# Side-chain choices for a nanobody against a bacterial Hpt domain

How does a binder cover a greasy patch while accommodating the polar and charged groups around it? That is the problem at this site on a bacterial Hpt domain protein, where helices present leucine, isoleucine and methionine alongside asparagine, serine and acidic side chains. Every structure and binding outcome here comes from computation, not measurement.

Target sequence: MNFNEMAETIGLDEQDFREMAELFVSVGVADLDKLREAYANRNCQGVVMSAHSLKGASANLGFNDIYEIARRVEADARAQKLDGAGEAIGELERKLAGISAALGHH

Starting nanobody, numbered sequentially rather than by antibody convention: EVQLQASGGGLVQAGGSLRLSCAASRSLFRLGTMGWYRQAPGKQRELVASINLPGITDYPDSVKGRFAISRDNAENTVYLQMNSLKPEDTAVYYCNTENLRREEFWGQGTQVTVSS

Predicted complex (target, then binder):
């Protein structure tokens, strides 16, 4: 993960990007918790809302792998399909943890 | 210290052009999606353009092809170029931003008046 390259792509210096990535992890963990709760309750609209939030935040910072997972979960939930959401939650958790580790947290 | 300063409004004849600008604090601009909304008397506020941090834009059909949003991250400024203006475009135009926490911040409006 190259934060300097990612920052350059969106016109930020690396320090600013790292600060936004810290916020992204914090917000993303909260969104993922909401997504997990909505999924456990079979609440498709709750899944749509939380996946939509994560999609938008990831798009702003160029976390394209998280963006694609969130986009797919959102689209499926709008179609009342939750079959892949459990696996997606696990993937999202691992990717957020990976960003956190890259920021120097454990 | 969230500060949004919209400017560039005025009176213009139909078919004319106008460029709005909105300057924002560095942290606010770099944290989110920025947009332009408008509100005519007696009507609900409506989105006319949005742009996210990488520069991806969105427009409603009513202005698509006539309005263009752009941003300058180095100057913390967003612009709205309005071409082929119609009397129906007469409104107060507002800029806003939404950070990653989905907190919204609004600038003061600027009046755009398009005469026949």
């Amino acid at each position: 993960m190259n934060f300097n390259e990612m920052a350059e792509t969106i016109g930020l210096d690396e320090q600013d990007f790292r600060e936004m990535a810290e916020l992204f992890v914090s917000v993303g963990v909260a969104d993922l918790d909401k997504l997990r709760e909505a999924y456990a309750n079979r609440n498709c609209q709750g899944v749509v809302m939380s996946a939509h939030s994560l999609k938008g935040a990831s798009a702003n910072l160029g976390f394209n792998d998280i963006y694609e997972i969130a986009r797919r979960v959102e689209a499926d939930a709008r179609a009342q399909k939750l079959d892949g959401a459990g696996e997606a939650i696990g993937e999202l958790e691992r990717k957020l943890a990976g960003i956190s580790a890259a920021l120097g947290h454990h | 210290e969230v500060q949004l300063q919209a400017s560039g409004g005025g009176l213009v004849q139909a078919g004319g052009s106008l460029r709005l600008s909105c300057a924002a604090s560095r942290s606010l601009f770099r944290l989110g999606t920025m947009g332009w909304y408008r509100q005519a008397p007696g009507k609900q506020r409506e989105l006319v353009a949005s742009i996210n941090l990488p520069g991806i834009t969105d427009y409603p059909d009513s202005v698509k092809g006539r309005f263009a949003i752009s941003r300058d991250n180095a100057e913390n400024t967003v612009y709205l170029q309005m071409n082929s203006l119609k009397p129906e475009d007469t409104a107060v135009y507002y800029c806003n931003t939404e950070n990653l926490r989905r907190e919204e911040f609004w600038g003061q409006g600027t009046q755009v008046t398009v005469s026949s």

At the outset, binder L53 and P54 in CDR2 and L100 in CDR3 cover the patch, with R101 alongside. Binder R26 and R30 in CDR1 and R102 in CDR3 form salt bridges with target aspartates. Below, residues belong to the binder unless identified as the target's, and each trial is compared with the best design so far.

Trial 1. Q: Does L53S make the predicted association less stable? A: Yes, it becomes less stable. Leucine rests against target I10, M20 and N60, with a backbone hydrogen bond to the last. Serine yields no reliable pose, probably because it is too small and polar to cover that surface.

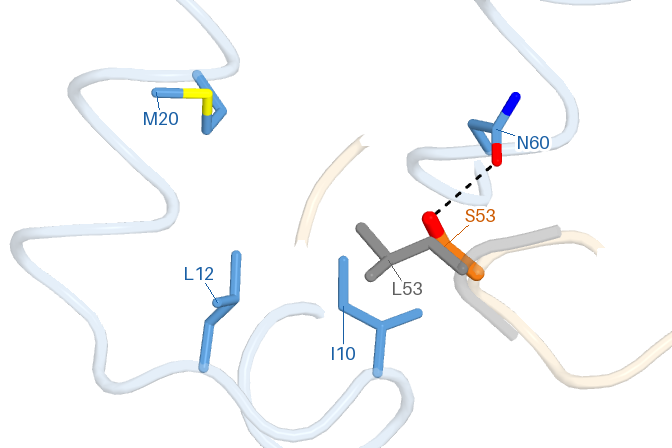
L53S beside target I10, M20 and N60, with the old side chain gray, the new one orange and target residues blue. Here and below, any dashes link polar atoms that lie close in one sampled model; some don't hold up in repeat predictions, and the text doesn't count them.

Trial 2. Q: Is L53M predicted to bind better, worse or the same? A: Better, and it is carried forward. Methionine keeps leucine's contacts with target I10, M20 and N60, including the backbone hydrogen bond. Its flexible nonpolar chain may fit more comfortably, although the contacts alone do not explain the gain.

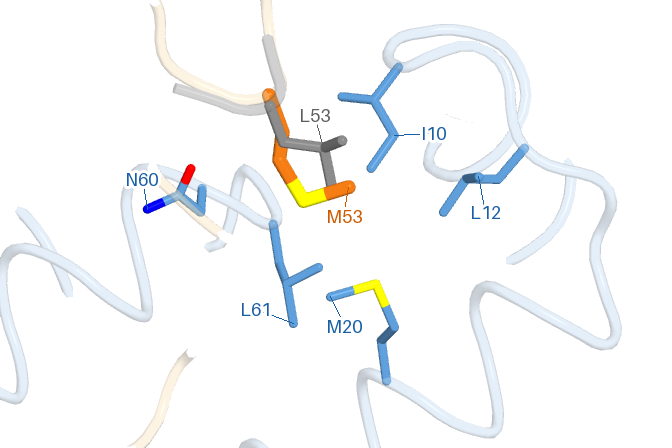
L53M beside target I10, M20, N60 and L61.

Trial 3. Q: What is the expected effect of R30Y on binding? A: It is expected to enhance binding greatly, and it stays. Arginine by now lies against target L23, whereas tyrosine has no steady partner. The benefit may be indirect, since nearby L28 in CDR1 settles onto target D16, E19 and M20.

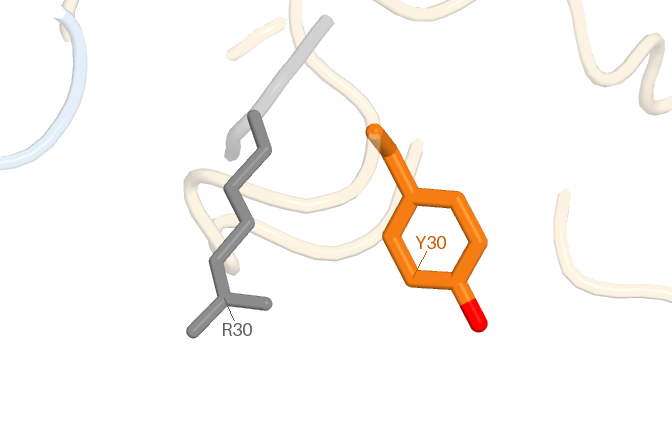
R30Y, with the old binder overlaid on the new pose.

Trial 4. Q: How would you categorise R102E by predicted affinity? A: Strongly affinity-reducing. The CDR3 arginine leans on target S53, while glutamate finds no lasting contact and the binder docks differently. Reversing the charge apparently unsettles this particular arrangement of loops.

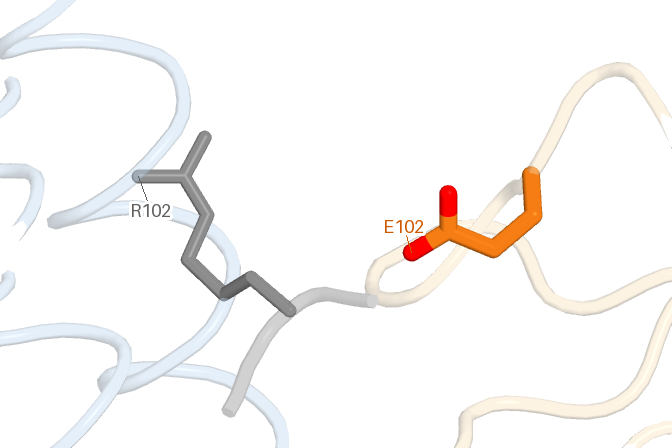
R102E, with the old binder overlaid on the new pose.

Trial 5. Q: Is P54T a predicted upgrade? A: No, more of a sidegrade, so proline stays. Both residues touch target I10. Threonine exchanges packing on target N60 for a hydrogen bond to the backbone of target A59, plausibly an even trade.

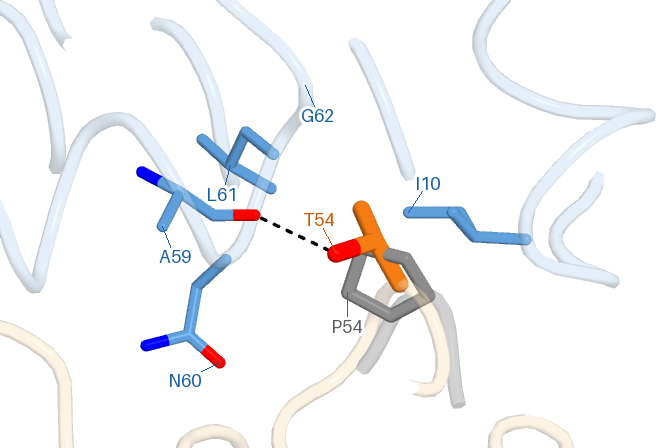
P54T beside target I10, A59 and N60.

Trial 6. Q: Does L31E make the modelled association less stable? A: Yes, much less stable. This CDR1 leucine sits against target L12 and M20. Glutamate only grazes the methionine, and L28 loses its contacts too. A carboxylate is probably costly to bury beside these nonpolar groups.

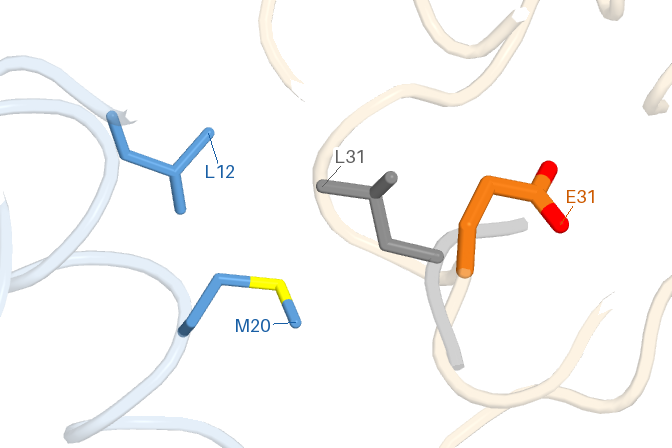
L31E beside target L12 and M20.

Trial 7. Q: Is L28V better, worse or the same for predicted binding? A: Far worse. Valine loses leucine's hold on target D16, E19 and M20, while L31 leaves target L12 and M20, and M53 leaves target L61. Valine is still nonpolar, but its shorter chain may lack the reach to hold CDR1 in place.

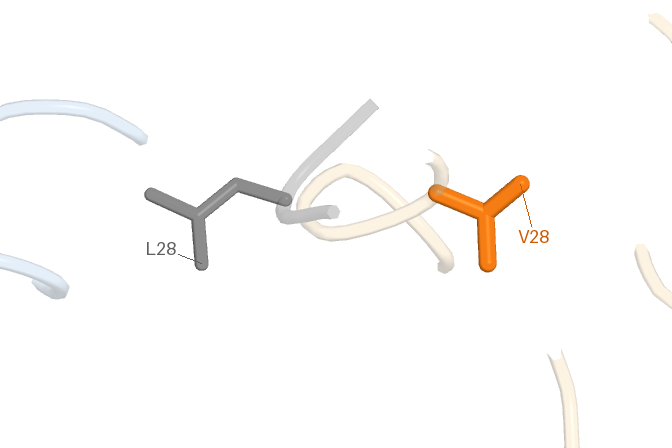
L28V, with the old binder overlaid on the new pose.

Trial 8. Q: What should we expect from Y30R, L31F and M53L together? A: They are expected to diminish binding sharply. R30 gains a salt bridge to target E19 and contact with target M20, and R26 pairs with target D16. However, F31 only brushes target M20, L28 disengages, and L53 exchanges target L61 for I10. The new salt bridges seem unable to offset the lost packing, though no single replacement can be blamed.

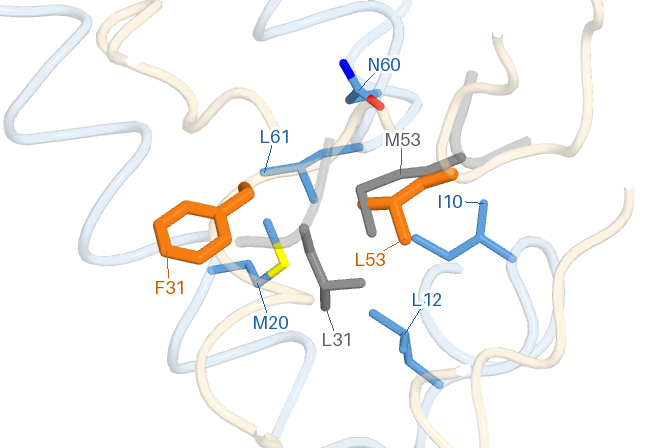
M53L and L31F beside target I10, L12, M20 and N60.

Trial 9. Q: Is P54E predicted to be affinity-enhancing, reducing or neutral? A: Strongly affinity-reducing. Proline's contacts with target I10 and N60 give way to an uncertain pose. Since threonine is tolerated, glutamate's charge or length is a likelier cause than loss of the ring.

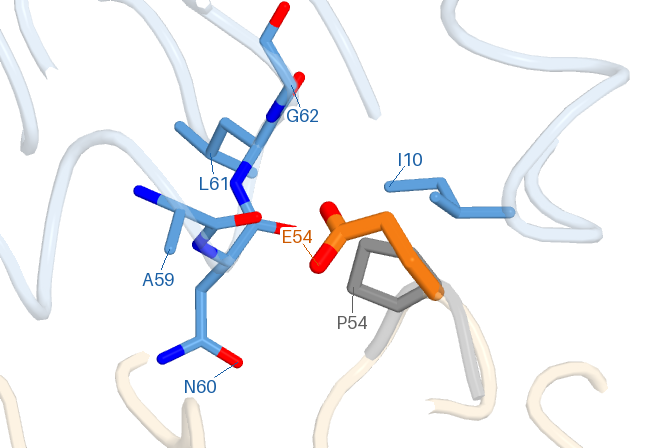
P54E overlaid on the earlier pose, beside target I10, A59 and N60.

Trial 10. Q: Is R101H an upgrade in the predictions? A: No, a large downgrade. This CDR3 arginine lies against target L23, whereas histidine meets target M49 in a different pose. Arginine's long carbon stem may provide packing that a compact ring cannot reproduce.

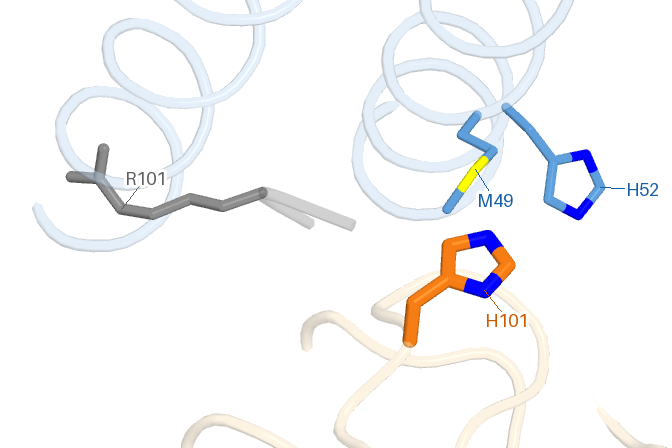
R101H beside target M49 and H52, with the old binder overlaid on the new pose.

Trial 11. Q: Do L28W, M53W and L100V destabilise the predicted association? A: Yes, severely. All three original residues pack against target M20, and L100 also reaches target L23, F24, A57, N60 and L61. No dependable pose remains. The replacements are all hydrophobic, suggesting that shape matters too, but their effects cannot be separated.

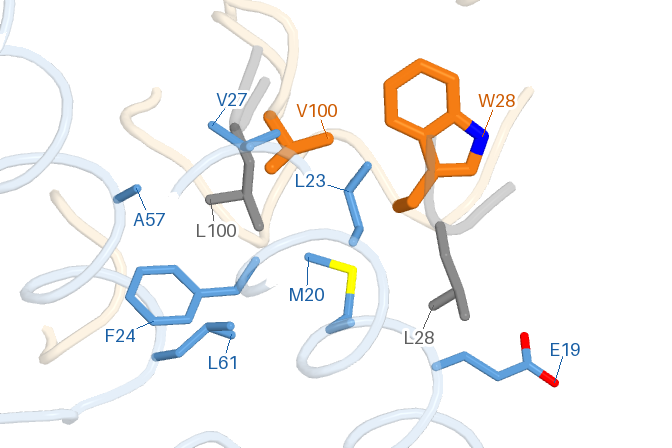
L100V and L28W overlaid on the earlier pose, beside target E19, M20, L23 and F24.

Trial 12. Q: Is R102N expected to bind better, worse or the same? A: Worse. Asparagine hydrogen-bonds to target S53, where arginine packs, and R26 pairs with target D16. Yet L28 loses that aspartate, and T33 and L100 both lose target N60. These wider losses may outweigh the new bonds.

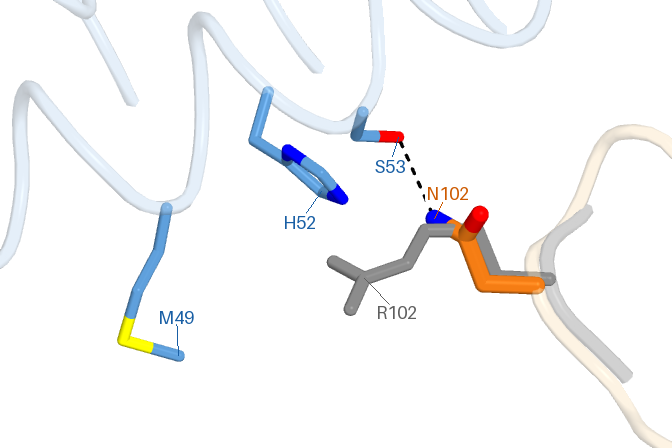
R102N beside target M49, H52 and S53.

Trial 13. Q: What is the expected effect of L28I, L31H and G32K? A: Greatly diminished binding is expected. Positions 28 and 31 lose their packing, including that on target M20. K32 presses against target N60, which glycine hardly touches, while T33 and L100 lose it. Y30 gains target M20, and R102 pairs with target D31 but approaches the like-charged target K34. Any of these CDR1 replacements could be responsible.

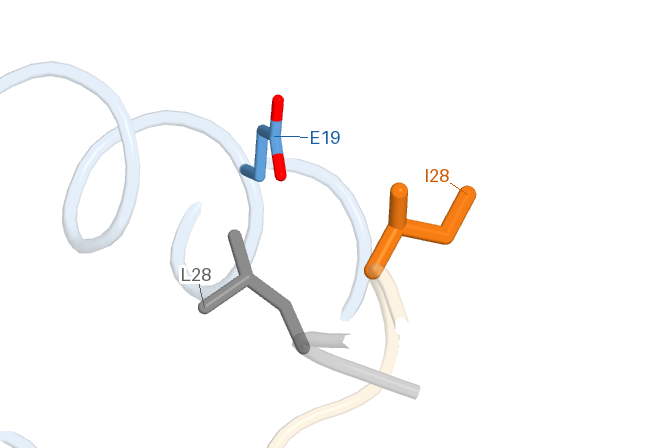
L28I beside target E19, with the old binder overlaid on the new pose.

Trial 14. Q: In which category of predicted affinity does N52I fall? A: Strongly affinity-reducing. This CDR2 asparagine only skims target A59 and N60, yet with isoleucine the binder cannot be placed confidently. Such light contacts do not explain the loss; perhaps asparagine supports the loop's shape.

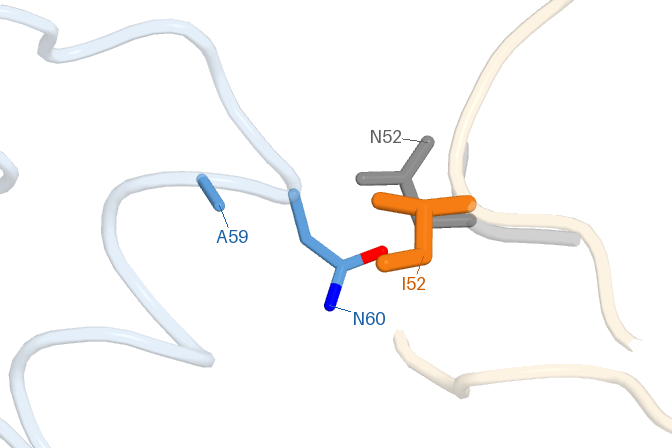
N52I overlaid on the earlier pose, beside target A59 and N60.

Trial 15. Q: Is R102L a computed upgrade? A: No, a steep downgrade. Arginine's contact with target S53 disappears, leucine finds no steady partner, and the pose changes. A wholly nonpolar side chain may be a poor match for this polar spot.

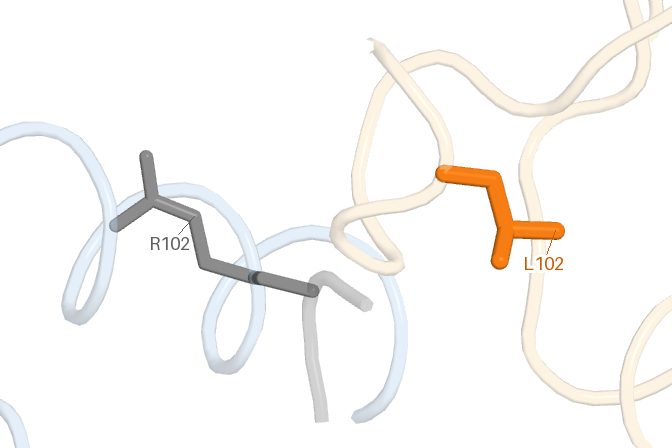
R102L, with the old binder overlaid on the new pose.

Trial 16. Q: Do L31A, M53L and R102E make the predicted association less stable? A: No, it becomes more stable, and all three are kept. A31 gives up most of leucine's packing and L28 disengages, but Y30 now lies on target G11 and L12, and R26 pairs with target D16. L53 exchanges target M20 and L61 for I10 while retaining target N60. E102 both packs against and hydrogen-bonds to target S53. Since R102E alone fares badly in trial 4, context matters. Perhaps the small alanine lets CDR1 resettle, but no variant isolates its effect.

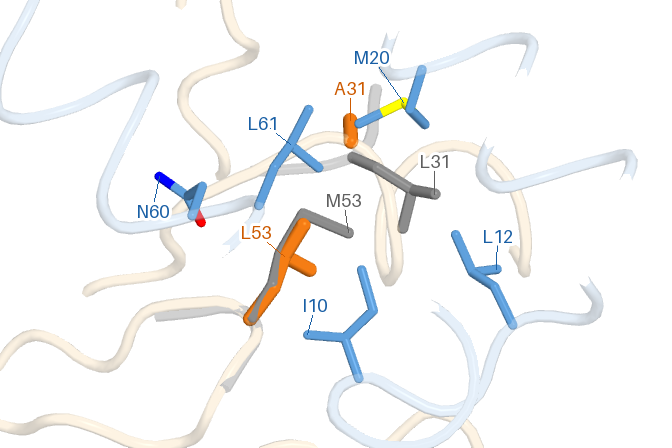
M53L and L31A beside target I10, L12, M20 and N60.

Trial 17. Q: What do you expect G32S, P54E and E102N to do? A: They are expected to diminish binding greatly. The original residues touch target I10, S53 and N60 between them, whereas the variant has no trustworthy pose. Trial 9 makes P54E a suspect, though the others may contribute.

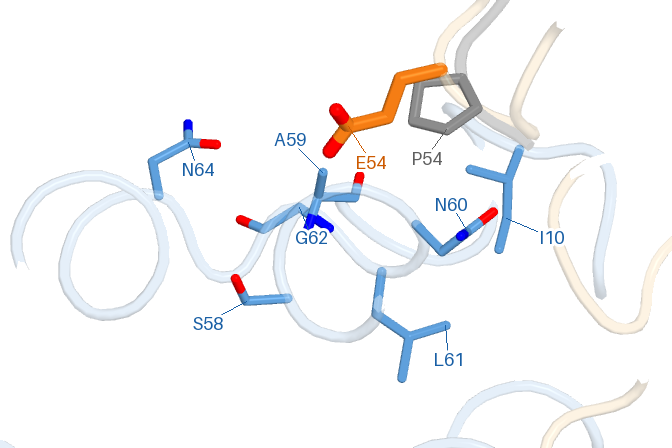
P54E overlaid on the earlier pose, beside target I10, A59, N60 and N64.

Trial 18. Q: Is L53Y modelled as affinity-enhancing, reducing or neutral? A: Strongly affinity-reducing. Leucine fits against target I10 and N60, but tyrosine leaves the pose unresolved. Its broad, rigid ring probably fits poorly in a space that accepts leucine or methionine.

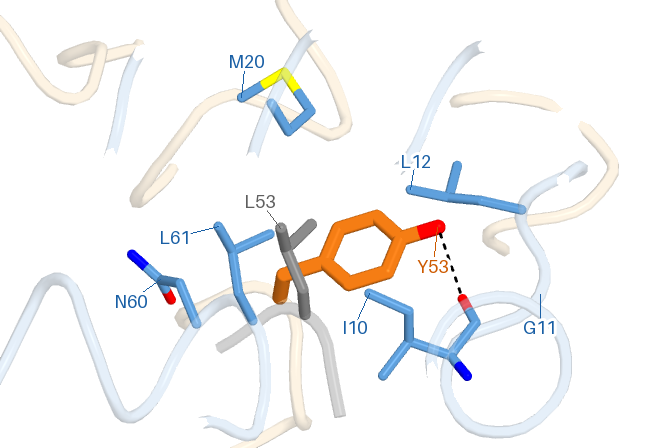
L53Y beside target I10, L12, M20 and N60.

Trial 19. Q: Are N52Y, L53S and R101G together a predicted upgrade? A: No, a large downgrade. Beforehand, N52 skims target A59 and N60, L53 covers target I10 and N60, and R101 meets target L23. Afterwards, no convincing pose emerges. Each position is sensitive to replacement in earlier trials, so the cause may be shared.

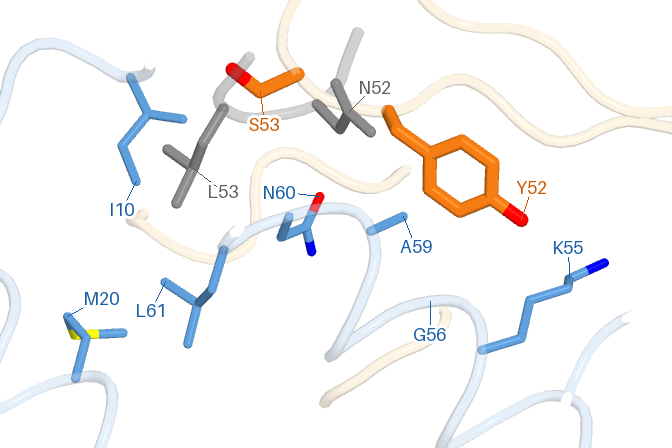
N52Y and L53S beside target I10, M20, A59 and N60.

The best design overall comes from trial 16 and is predicted to bind far better than the start. It carries R30Y, L31A and R102E, with position 53 back to leucine.

Final sequence: EVQLQASGGGLVQAGGSLRLSCAASRSLFYAGTMGWYRQAPGKQRELVASINLPGITDYPDSVKGRFAISRDNAENTVYLQMNSLKPEDTAVYYCNTENLREEEFWGQGTQVTVSS

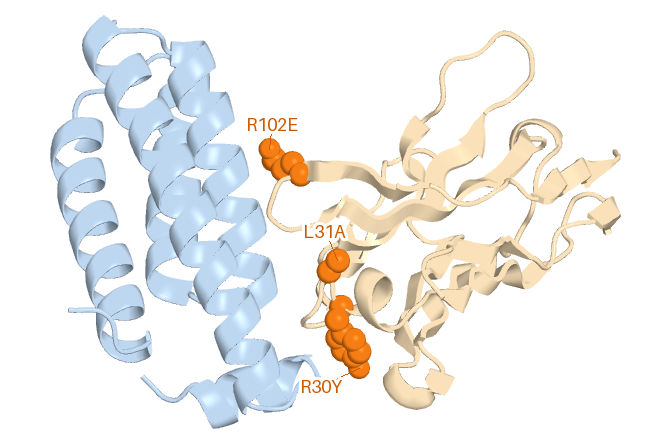
The final complex, with the target pale blue, the binder pale orange and side chains that differ from the start as orange spheres.

So what does this target want? The predictions favor a nonpolar centre, with L100 against target M20, L23, F24 and their neighbours, and leucine or methionine at position 53 beside target N60. Proline or threonine suits position 54. L100 is never replaced alone, so its importance is inferred mainly from its contacts. Around this centre, the predictions favor keeping N52 and R101, with T33 hydrogen-bonded to target N60 and R26 paired with target D16.

The edges work in combinations. With Y30 present, the predictions accept L28, L31 and R102 together, but prefer A31, L53 and E102, where tyrosine reaches the target's G11–L12 loop and glutamate bonds to target S53. They disfavor serine or tyrosine at 53, glutamate at 31 or 54, leucine at 102, and shortening L28 while it carries contacts. A new hydrogen bond or salt bridge should always be weighed against the packing lost elsewhere.